A binder for this site on a bacterial CRP-like cAMP-binding protein has to handle mixed chemistry. Aromatic and aliphatic side chains lie among amides and charged groups, many of them basic, so covering the greasy surface risks stripping water from polar groups that then need new partners.

The target sequence: MNITPLINYFDQILPLNEEEKNALEEVYQERRIKRRQFILQEGDICKHYTYVVEGCFKMYLIDPNGKEHNLQFAIENWWIGDIGSFHSEEPSKLTVEALENSVILQIKKEDQLRLFEAYPKFDRIFRVLTENALVSAQRRILQNISSTAEDRYLDFVKRYPYFFNRISNVQIASYLGVTPEFLSTIRKKLSES

The starting design, a helical minibinder of 94 residues: GKIEEVRDKMVKVAEILFKRFGPNSKLAKIISRELSKFNIFLELIFITDSQLRNALEQVVEKLKSNPEVQKYMEDPDIKRIFKILEEVLELLSQ

Modelled complex:
């Protein structure tokens, strides 16, 4: 297991001492996930909080008509999972699927709680991450309420300029809540300006 | 502000990279994946300029030591990319 990417990620947020670095190695498990494989399927309990070392994932809802609605993507240095199911231990309505061959580091709920109790710095790190995730979620809600599809696309490109070589137009359109044809029209219009 | 200027520069880097080498080339994949590791920190609303600078310094150093990237260090667009990244480092040092 190569824990170094996760150590480097946490160290950027709040520097870790050697005991804290060693503790991470004891509680995280590395997994290799092939493209198109699932790390969470609808109806299962989300048992792990997942960090992406390498690769690309999507988290989505399948509606009663079989249509996929993308809620989140994740690439290197991103976390992904159904946080509600992870904490409540109730079945998830969400699916998490690899879009590329990927390497992840996962921690079980009980191990994360023990990590936080033994090494309080991780509580502080995860509080910062959680507050940021809340702000990001609020921004997305506001954009869906008050912004045009074109403005949502422009914001997405500005914030995530390195996603476009990894995520298809169909996937981005689903995330933005528009059709692929409408998204293509927006992209064509903006490229001609 | 400063963070928006950094975002604009990172968008410019992505444009140069993908236009010059295509999005699916080995080089573009290496550079874009490393730069995305920095870029995600721009979304952390509580992150300091010093933290951002440190994160970018680590990514730039890793790219400069990568054997595939080293093959293109004399390419005008690669030079332009690294110049823009240095401008970002300077912005984060103010």
């Amino acid at each position: 297991m190569n824990i170094t990417p996760l150590i480097n990620y946490f160290d950027q947020i709040l520097p870790l001492n050697e005991e804290e670095k060693n503790a991470l190695e004891e509680v995280y498990q590395e997994r290799r996930i092939k493209r198109r494989q699932f790390i969470l399927q609808e109806g299962d309990i989300c048992k792990h909080y997942t960090y992406v070392v390498e690769g690309c994932f999507k988290m989505y809802l399948i509606d009663p008509n079989g249509k996929e609605h993308n809620l989140q993507f994740a690439i290197e240095n991103w976390w992904i999972g159904d946080i509600g199911s992870f904490h409540s231990e109730e079945p998830s309505k969400l699916t998490v699927e690899a879009l590329e061959n990927s390497v992840i580091l996962q921690i079980k709920k009980e191990d994360q709680l023990r990590l936080f109790e033994a090494y309080p710095k991780f509580d502080r790190i995860f509080r910062v991450l959680t507050e940021n995730a809340l702000v990001s979620a609020q921004r997305r809600i506001l954009q869906n309420i008050s912004s045009t599809a074109e403005d949502r696309y422009l914001d997405f490109v500005k914030r995530y300029p390195y996603f476009f070589n990894r995520i298809s137009n169909v996937q981005i359109a689903s995330y933005l809540g528009v059709t692929p044809e409408f998204l293509s029209t927006i992209r064509k219009k903006l490229s001609e300006s | 502000g400063k963070i928006e200027e950094v975002r604009d520069k990172m968008v410019k880097v992505a444009e140069i990279l993908f236009k010059r080498f295509g999005p699916n080339s080995k080089l573009a994949k290496i550079i874009s994946r490393e730069l995305s590791k920095f870029n995600i920190f721009l979304e952390l609303i509580f992150i300091t300029d010093s933290q951002l600078r440190n994160a970018l310094e680590q990514v730039v150093e890793k790219l400069k030591s990568n054997p595939e990237v080293q093959k293109y260090m004399e390419d005008p667009d690669i030079k332009r990319i690294f110049k823009i990244l240095e401008e970002v480092l300077e912005l984060l040092s103010q």

Every structure and every effect on binding described here comes from computation, and none has been measured at the bench. Each step modifies the running best, and its changes are carried forward only if the prediction improves.

Step 1 is E4K+V13L+F41Y, and predicted affinity decreases. In the binder's first helix, E4 forms a salt bridge with target K158. Lysine finds no stable partner there, and the bridge from binder D8 to K158 disappears too. Position 13 only grazes target Y162 with either side chain, while the new tyrosine at 41 rests against target Y9 and Q12 as the phenylalanine does. The charge reversal is the likeliest culprit, though it is not tested alone.

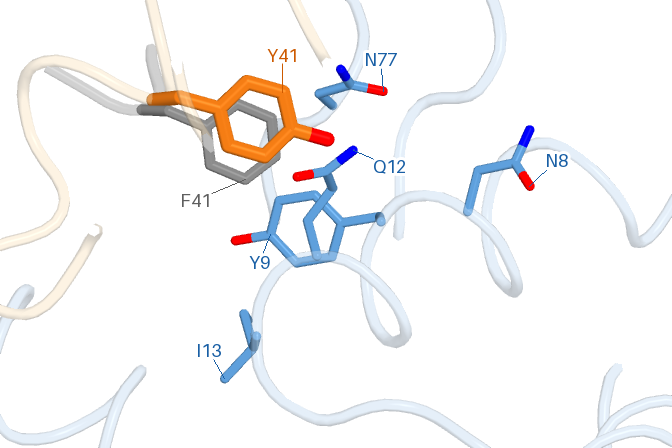
Binder change F41Y near target Y9, Q12 and I13, with the old side chain in gray, the new one in orange and target residues in blue. The close-ups each come from a single predicted structure, whose polar contacts are dashed; the text counts only contacts that most of the models share.

Step 2, F18Y, leaves predicted affinity about where it was. Binder F18 lies against target Y162 and N165, whereas tyrosine only brushes those residues and P161. Binder N39 meanwhile picks up contact with target P161, which may offset the looser fit. The starting design remains the running best.

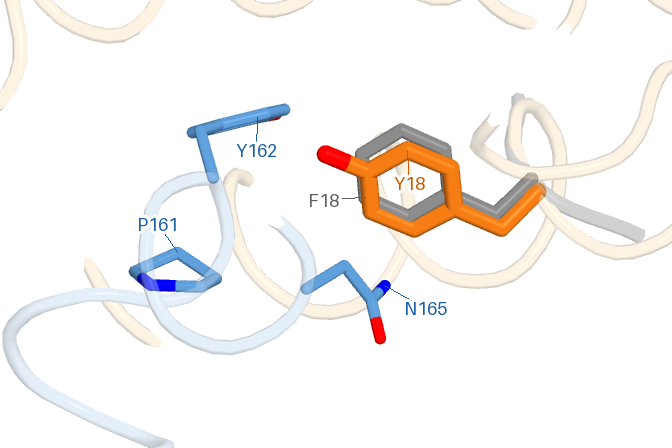
Binder change F18Y beside target P161, Y162 and N165.

In step 3, M10R is predicted to diminish binding. Binder M10, in the first helix, leans on target Y162 and hydrogen bonds to it through the binder backbone. Arginine keeps both interactions and also reaches target P161, but binder N39 loses its packing with Y162. That loss, or the cost of partly burying a charge, could outweigh the added contact.

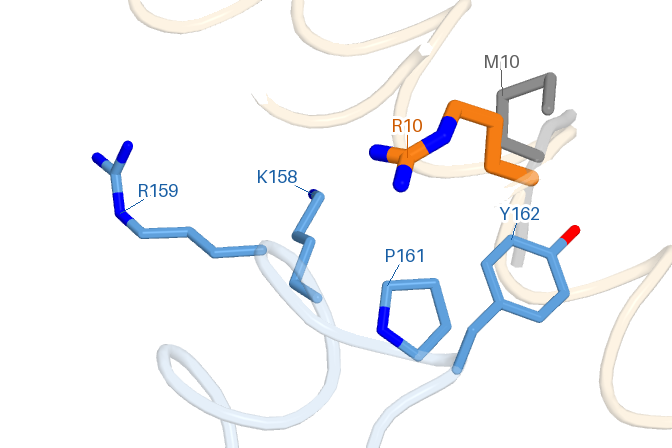
Binder change M10R with target K158, R159, P161 and Y162.

With R7E+F18S+R33N in step 4, predicted affinity is much lower. Glutamate at binder position 7 still touches target K158 and removes a positive charge from beside target R159, which sounds helpful. However, serine at 18 gives up the ring's contacts with target Y162 and N165. In the second helix, asparagine at 33 hydrogen bonds to target R166 but forfeits the arginine's salt bridge to target E100. Hydrogen bonds from binder K37 and N39 vanish as well, so the damage looks widespread and cannot be pinned on one change.

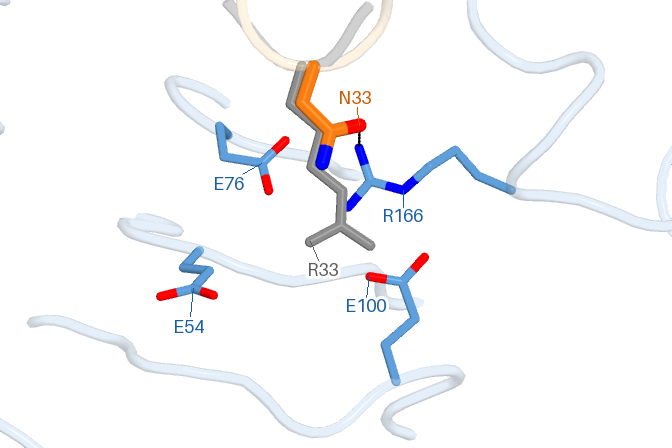
Binder change R33N among target E76, E100 and R166.

Step 5 brings N39Q+E43Q+Q51I, which underperforms in silico. Glutamine at binder position 39 preserves the hydrogen bond to the backbone of target R159, but its packing shifts from target Y162 to P161. Neutralizing binder E43 trades salt bridges with target R139 and R159, plus a hydrogen bond to target N132, for a bond to the R159 backbone. In the third helix, isoleucine cannot reproduce the hydrogen bonds from binder Q51 to the target backbone at Q12 and I13. Together, these lost polar pairings plausibly explain the drop.

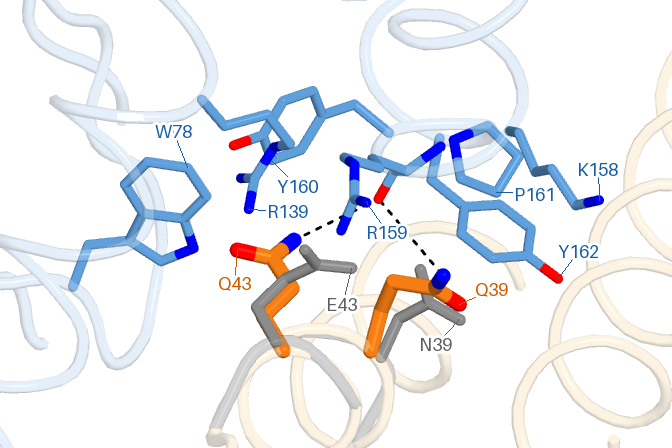
Binder changes E43Q and N39Q near target R139, R159, P161 and Y162.

Step 6 is L35E alone, and predicted affinity decreases sharply. Binder L35, in the second helix, sits against target Y162. Glutamate stays in contact and even adds a hydrogen bond, but binder M10 loses its hold on Y162 and binder V11 separates from target P161. A carboxylate is expensive to remove from water, and here it seems to disrupt the largely nonpolar cradle that the two helices form around the tyrosine.

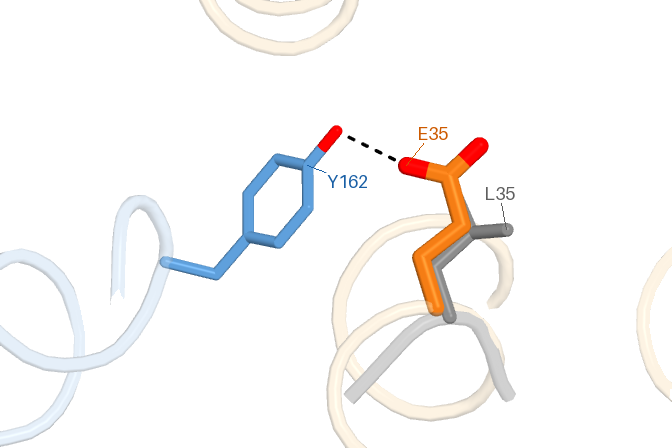
Binder change L35E next to target Y162.

In step 7, M10Q is predicted to boost binding. Where methionine offers packing and a backbone hydrogen bond, glutamine bonds to target Y162 through its side chain. A neutral amide is a good partner for a tyrosine hydroxyl, and that pairing apparently outweighs the lost contact between binder V11 and target P161. Unlike arginine at this position, it brings no charge to bury. The M10Q design becomes the running best.

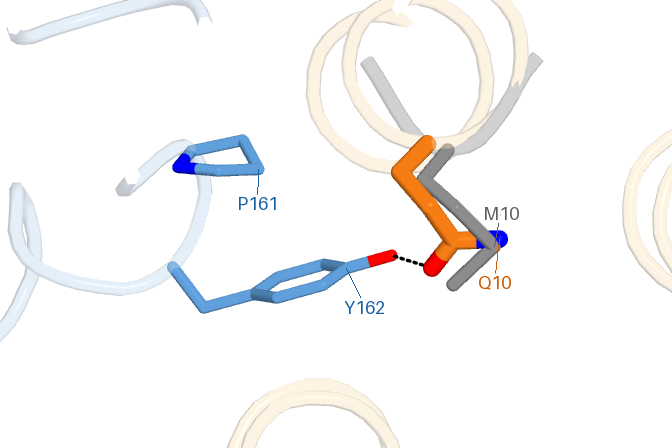
Binder change M10Q beside target P161 and Y162.

Step 8, R7W+F18N+S32W, underperforms badly in silico. The complex cannot be modelled with confidence, so the new contacts are unknown. In the running best, binder R7 touches target K158, binder F18 touches target N165, and the small binder S32 fits against target Y162 while hydrogen bonding to N165. Tryptophan may be too large for that space, but this is only a guess.

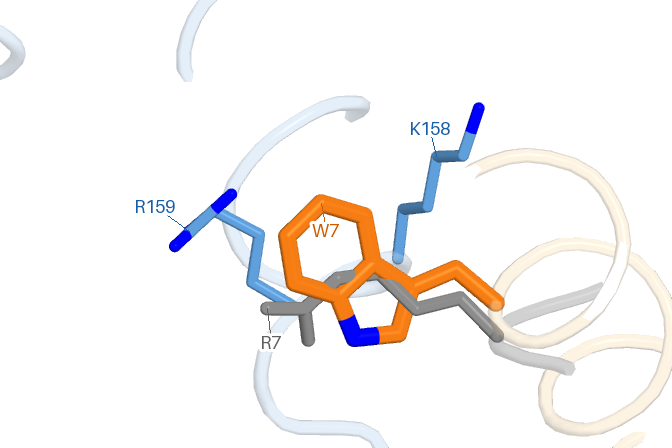
Binder change R7W with target K158 and R159.

For V11M+L35F+K37H in step 9, predicted affinity is far lower. Locally, little looks amiss: methionine at 11 reaches target V157 as well as K158, phenylalanine at 35 still meets target Y162, and histidine at 37 bonds to target N77, although it loses the lysine's contact with target E76. Elsewhere, binder S32 loses its hydrogen bond to target N165, and binder R33 and S36 stop packing against target R166 and Y162, respectively. The bulkier residues may be unseating the second helix.

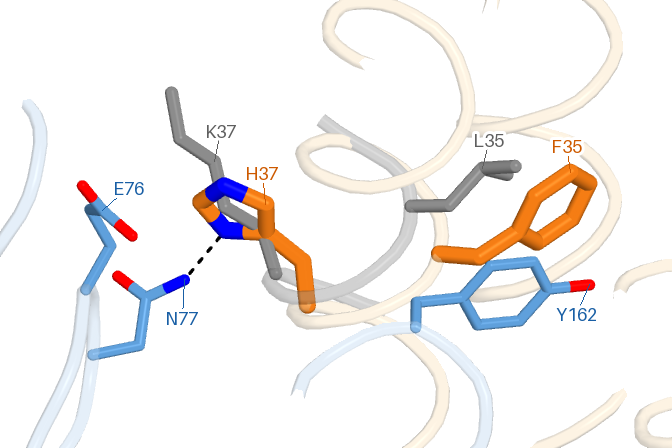
Binder changes K37H and L35F with target E76, N77 and Y162.

Step 10 tries Q10Y, and predicted affinity decreases. The ring lies against target P161 and Y162, but the glutamine's side-chain hydrogen bond gives way to a backbone one. Neighboring contacts reshuffle, with binder V11 regaining target P161 while binder S36 and N39 lose their packing with Y162. Methionine, arginine and tyrosine all trail glutamine here, which suggests that its hydrogen bond matters more than extra bulk.

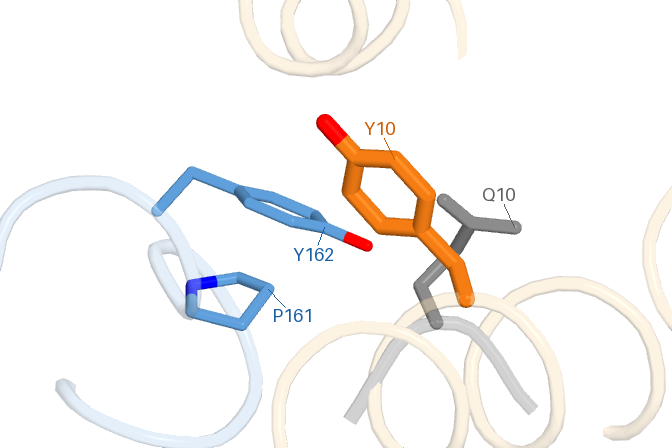
Binder change Q10Y beside target P161 and Y162.

Step 11, F41M+L44I+I45E, comes out roughly level in silico and is not kept. Methionine at 41 retains target Q12 but not Y9. In the binder loop that follows, isoleucine at 44 retains target I13 but not N132, and glutamate at 45 leaves target E131 and only skims the surface. Several binder contacts with target N165 also go, while binder Q10, V13 and F18 gain packing with target Y162, so gains and losses may cancel.

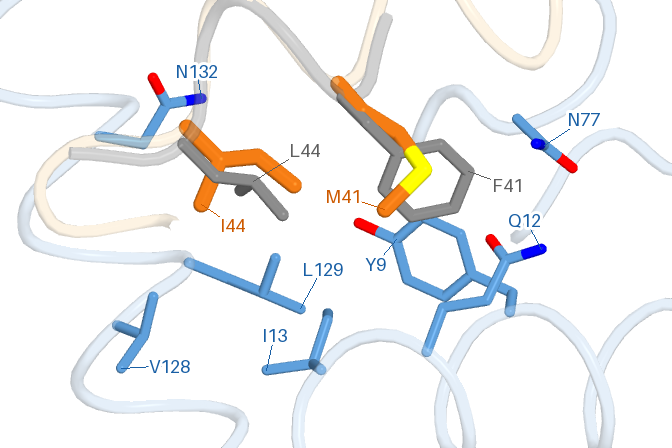
Binder changes L44I and F41M near target Y9, Q12, I13 and N132.

In step 12, Q10M+P23K+I40G is predicted to diminish binding. Restoring methionine undoes the side-chain hydrogen bond to target Y162, and glycine at 40 removes the side chain that covers target W78 while also being a poor helix former. Lysine at 23, in the loop after the binder's first helix, keeps the proline's contacts with target N165 and adds F164, though it approaches the positive target R187. Its own effect cannot be separated from those losses.

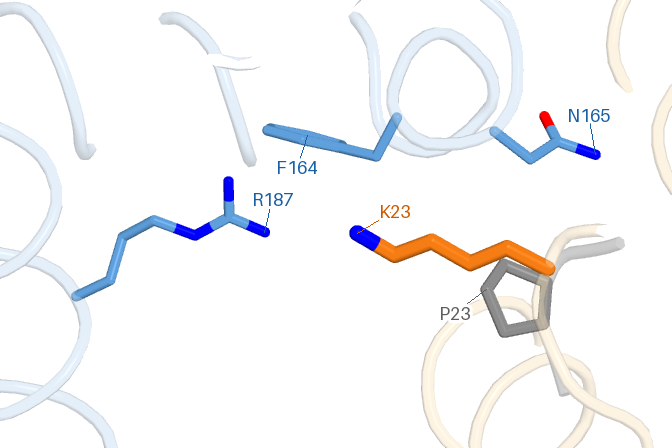
Binder change P23K with target F164, N165 and R187.

Step 13 is L44S+I45A+Q51L, and predicted affinity is lower. The smaller loop residues both hydrogen bond to target N132, the alanine through its backbone, but surrender their packing with target I13, E131 and N132. Leucine at 51 cannot bond to the target backbone at Q12 and I13, and binder N54 loses its bond to Q12 as well. As in step 5, a hydrocarbon at 51 accompanies a decline, though other changes share the suspicion both times.

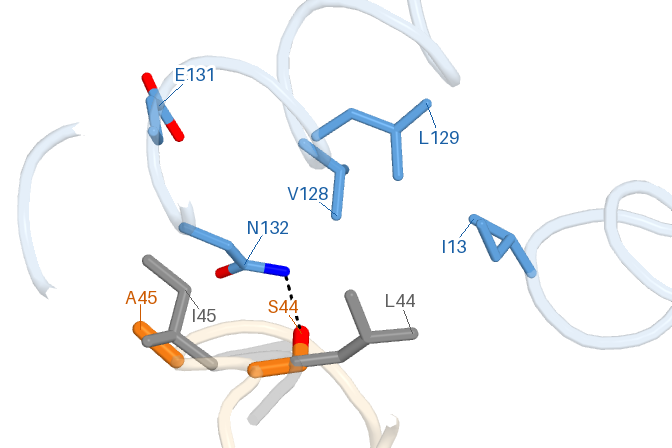
Binder changes L44S and I45A among target I13, V128, E131 and N132.

N24K+A28T+F41M, step 14, underperforms in silico. Binder positions 24 and 28 hardly engage the target before or after. Methionine at 41 again lets go of target Y9, binder N54 loses its bond to target Q12, and packing around target Y162 shifts from binder S36 toward the first helix. Since F41M also appears in the neutral step 11, the contacts do not clearly explain this result.

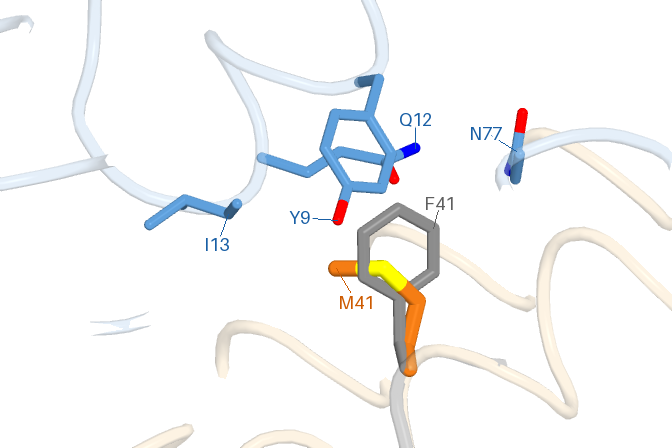
Binder change F41M near target Y9, Q12, I13 and N77.

With E4D+P23K+F46E in step 15, predicted affinity increases. Aspartate at 4 preserves the salt bridge to target K158, and lysine at 23 again adds contact with target F164 despite the nearby R187. In the loop after the second helix, glutamate at 46 exchanges the phenylalanine's packing against target V128 for a salt bridge with target R127, while binder L44 and I45 take over contact with V128. These gains seem to outweigh the closeness of the negative target E131 and the loss of the bridge from binder E43 to target R159. No change can take sole credit, and all three are kept.

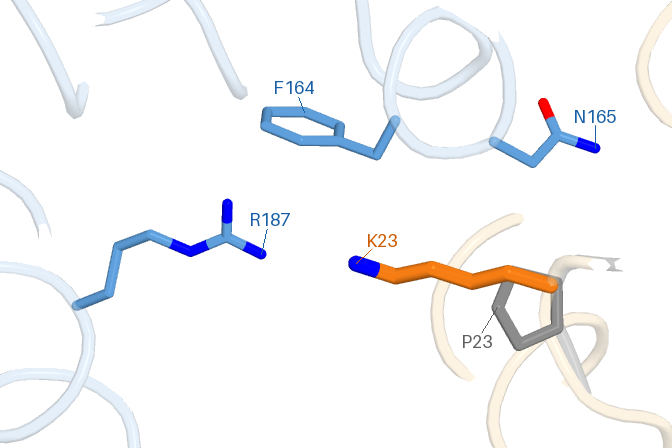
Binder change P23K beside target F164, N165 and R187.

The best design overall is therefore the start plus E4D+M10Q+P23K+F46E. Its predicted affinity is much higher than that of the starting design, and its interface is modelled with confidence.

Its sequence: GKIDEVRDKQVKVAEILFKRFGKNSKLAKIISRELSKFNIFLELIEITDSQLRNALEQVVEKLKSNPEVQKYMEDPDIKRIFKILEEVLELLSQ

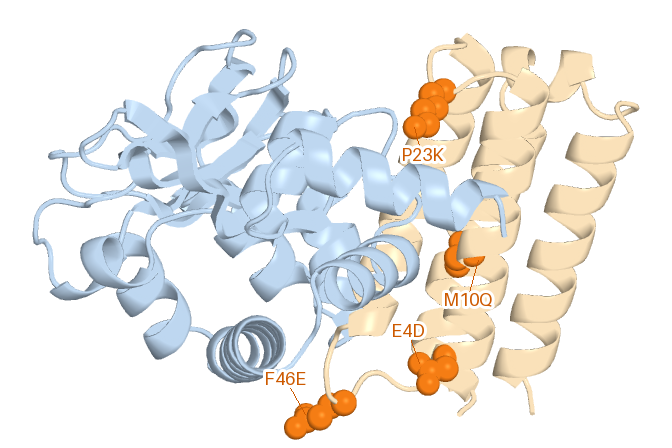
The whole final complex, with the target in pale blue, the binder in pale orange and the side chains that differ from the start as orange spheres.

Above all, the predictions favor a snug, uncharged pocket around target Y162. That means an amide at binder position 10 and a leucine at 35, supported in the model by compact neighbors such as A14, S32, S36 and N39. Around that pocket they favor complementary charges: acids at binder positions 4 and 8 for target K158, an acid at 46 for target R127, and arginine at 33 for target E100. The best model also keeps binder E43, now hydrogen bonded to target Y160, and places binder F18 and K23 against target N165. Hydrophobic binder residues at 40, 41, 44 and 45 cover target W78, Y9, I13 and V128, and amides at 51, 54 and 58 bond around target Q12. The evidence is firmest at binder positions 10 and 35, where single changes move the prediction, while the rest relies mostly on grouped changes or modelled contacts. The predictions argue against a charge at 10 or 35, tyrosine at 10, a positive residue at 4, and combinations that crowd the pocket or strip away established packing and hydrogen bonds.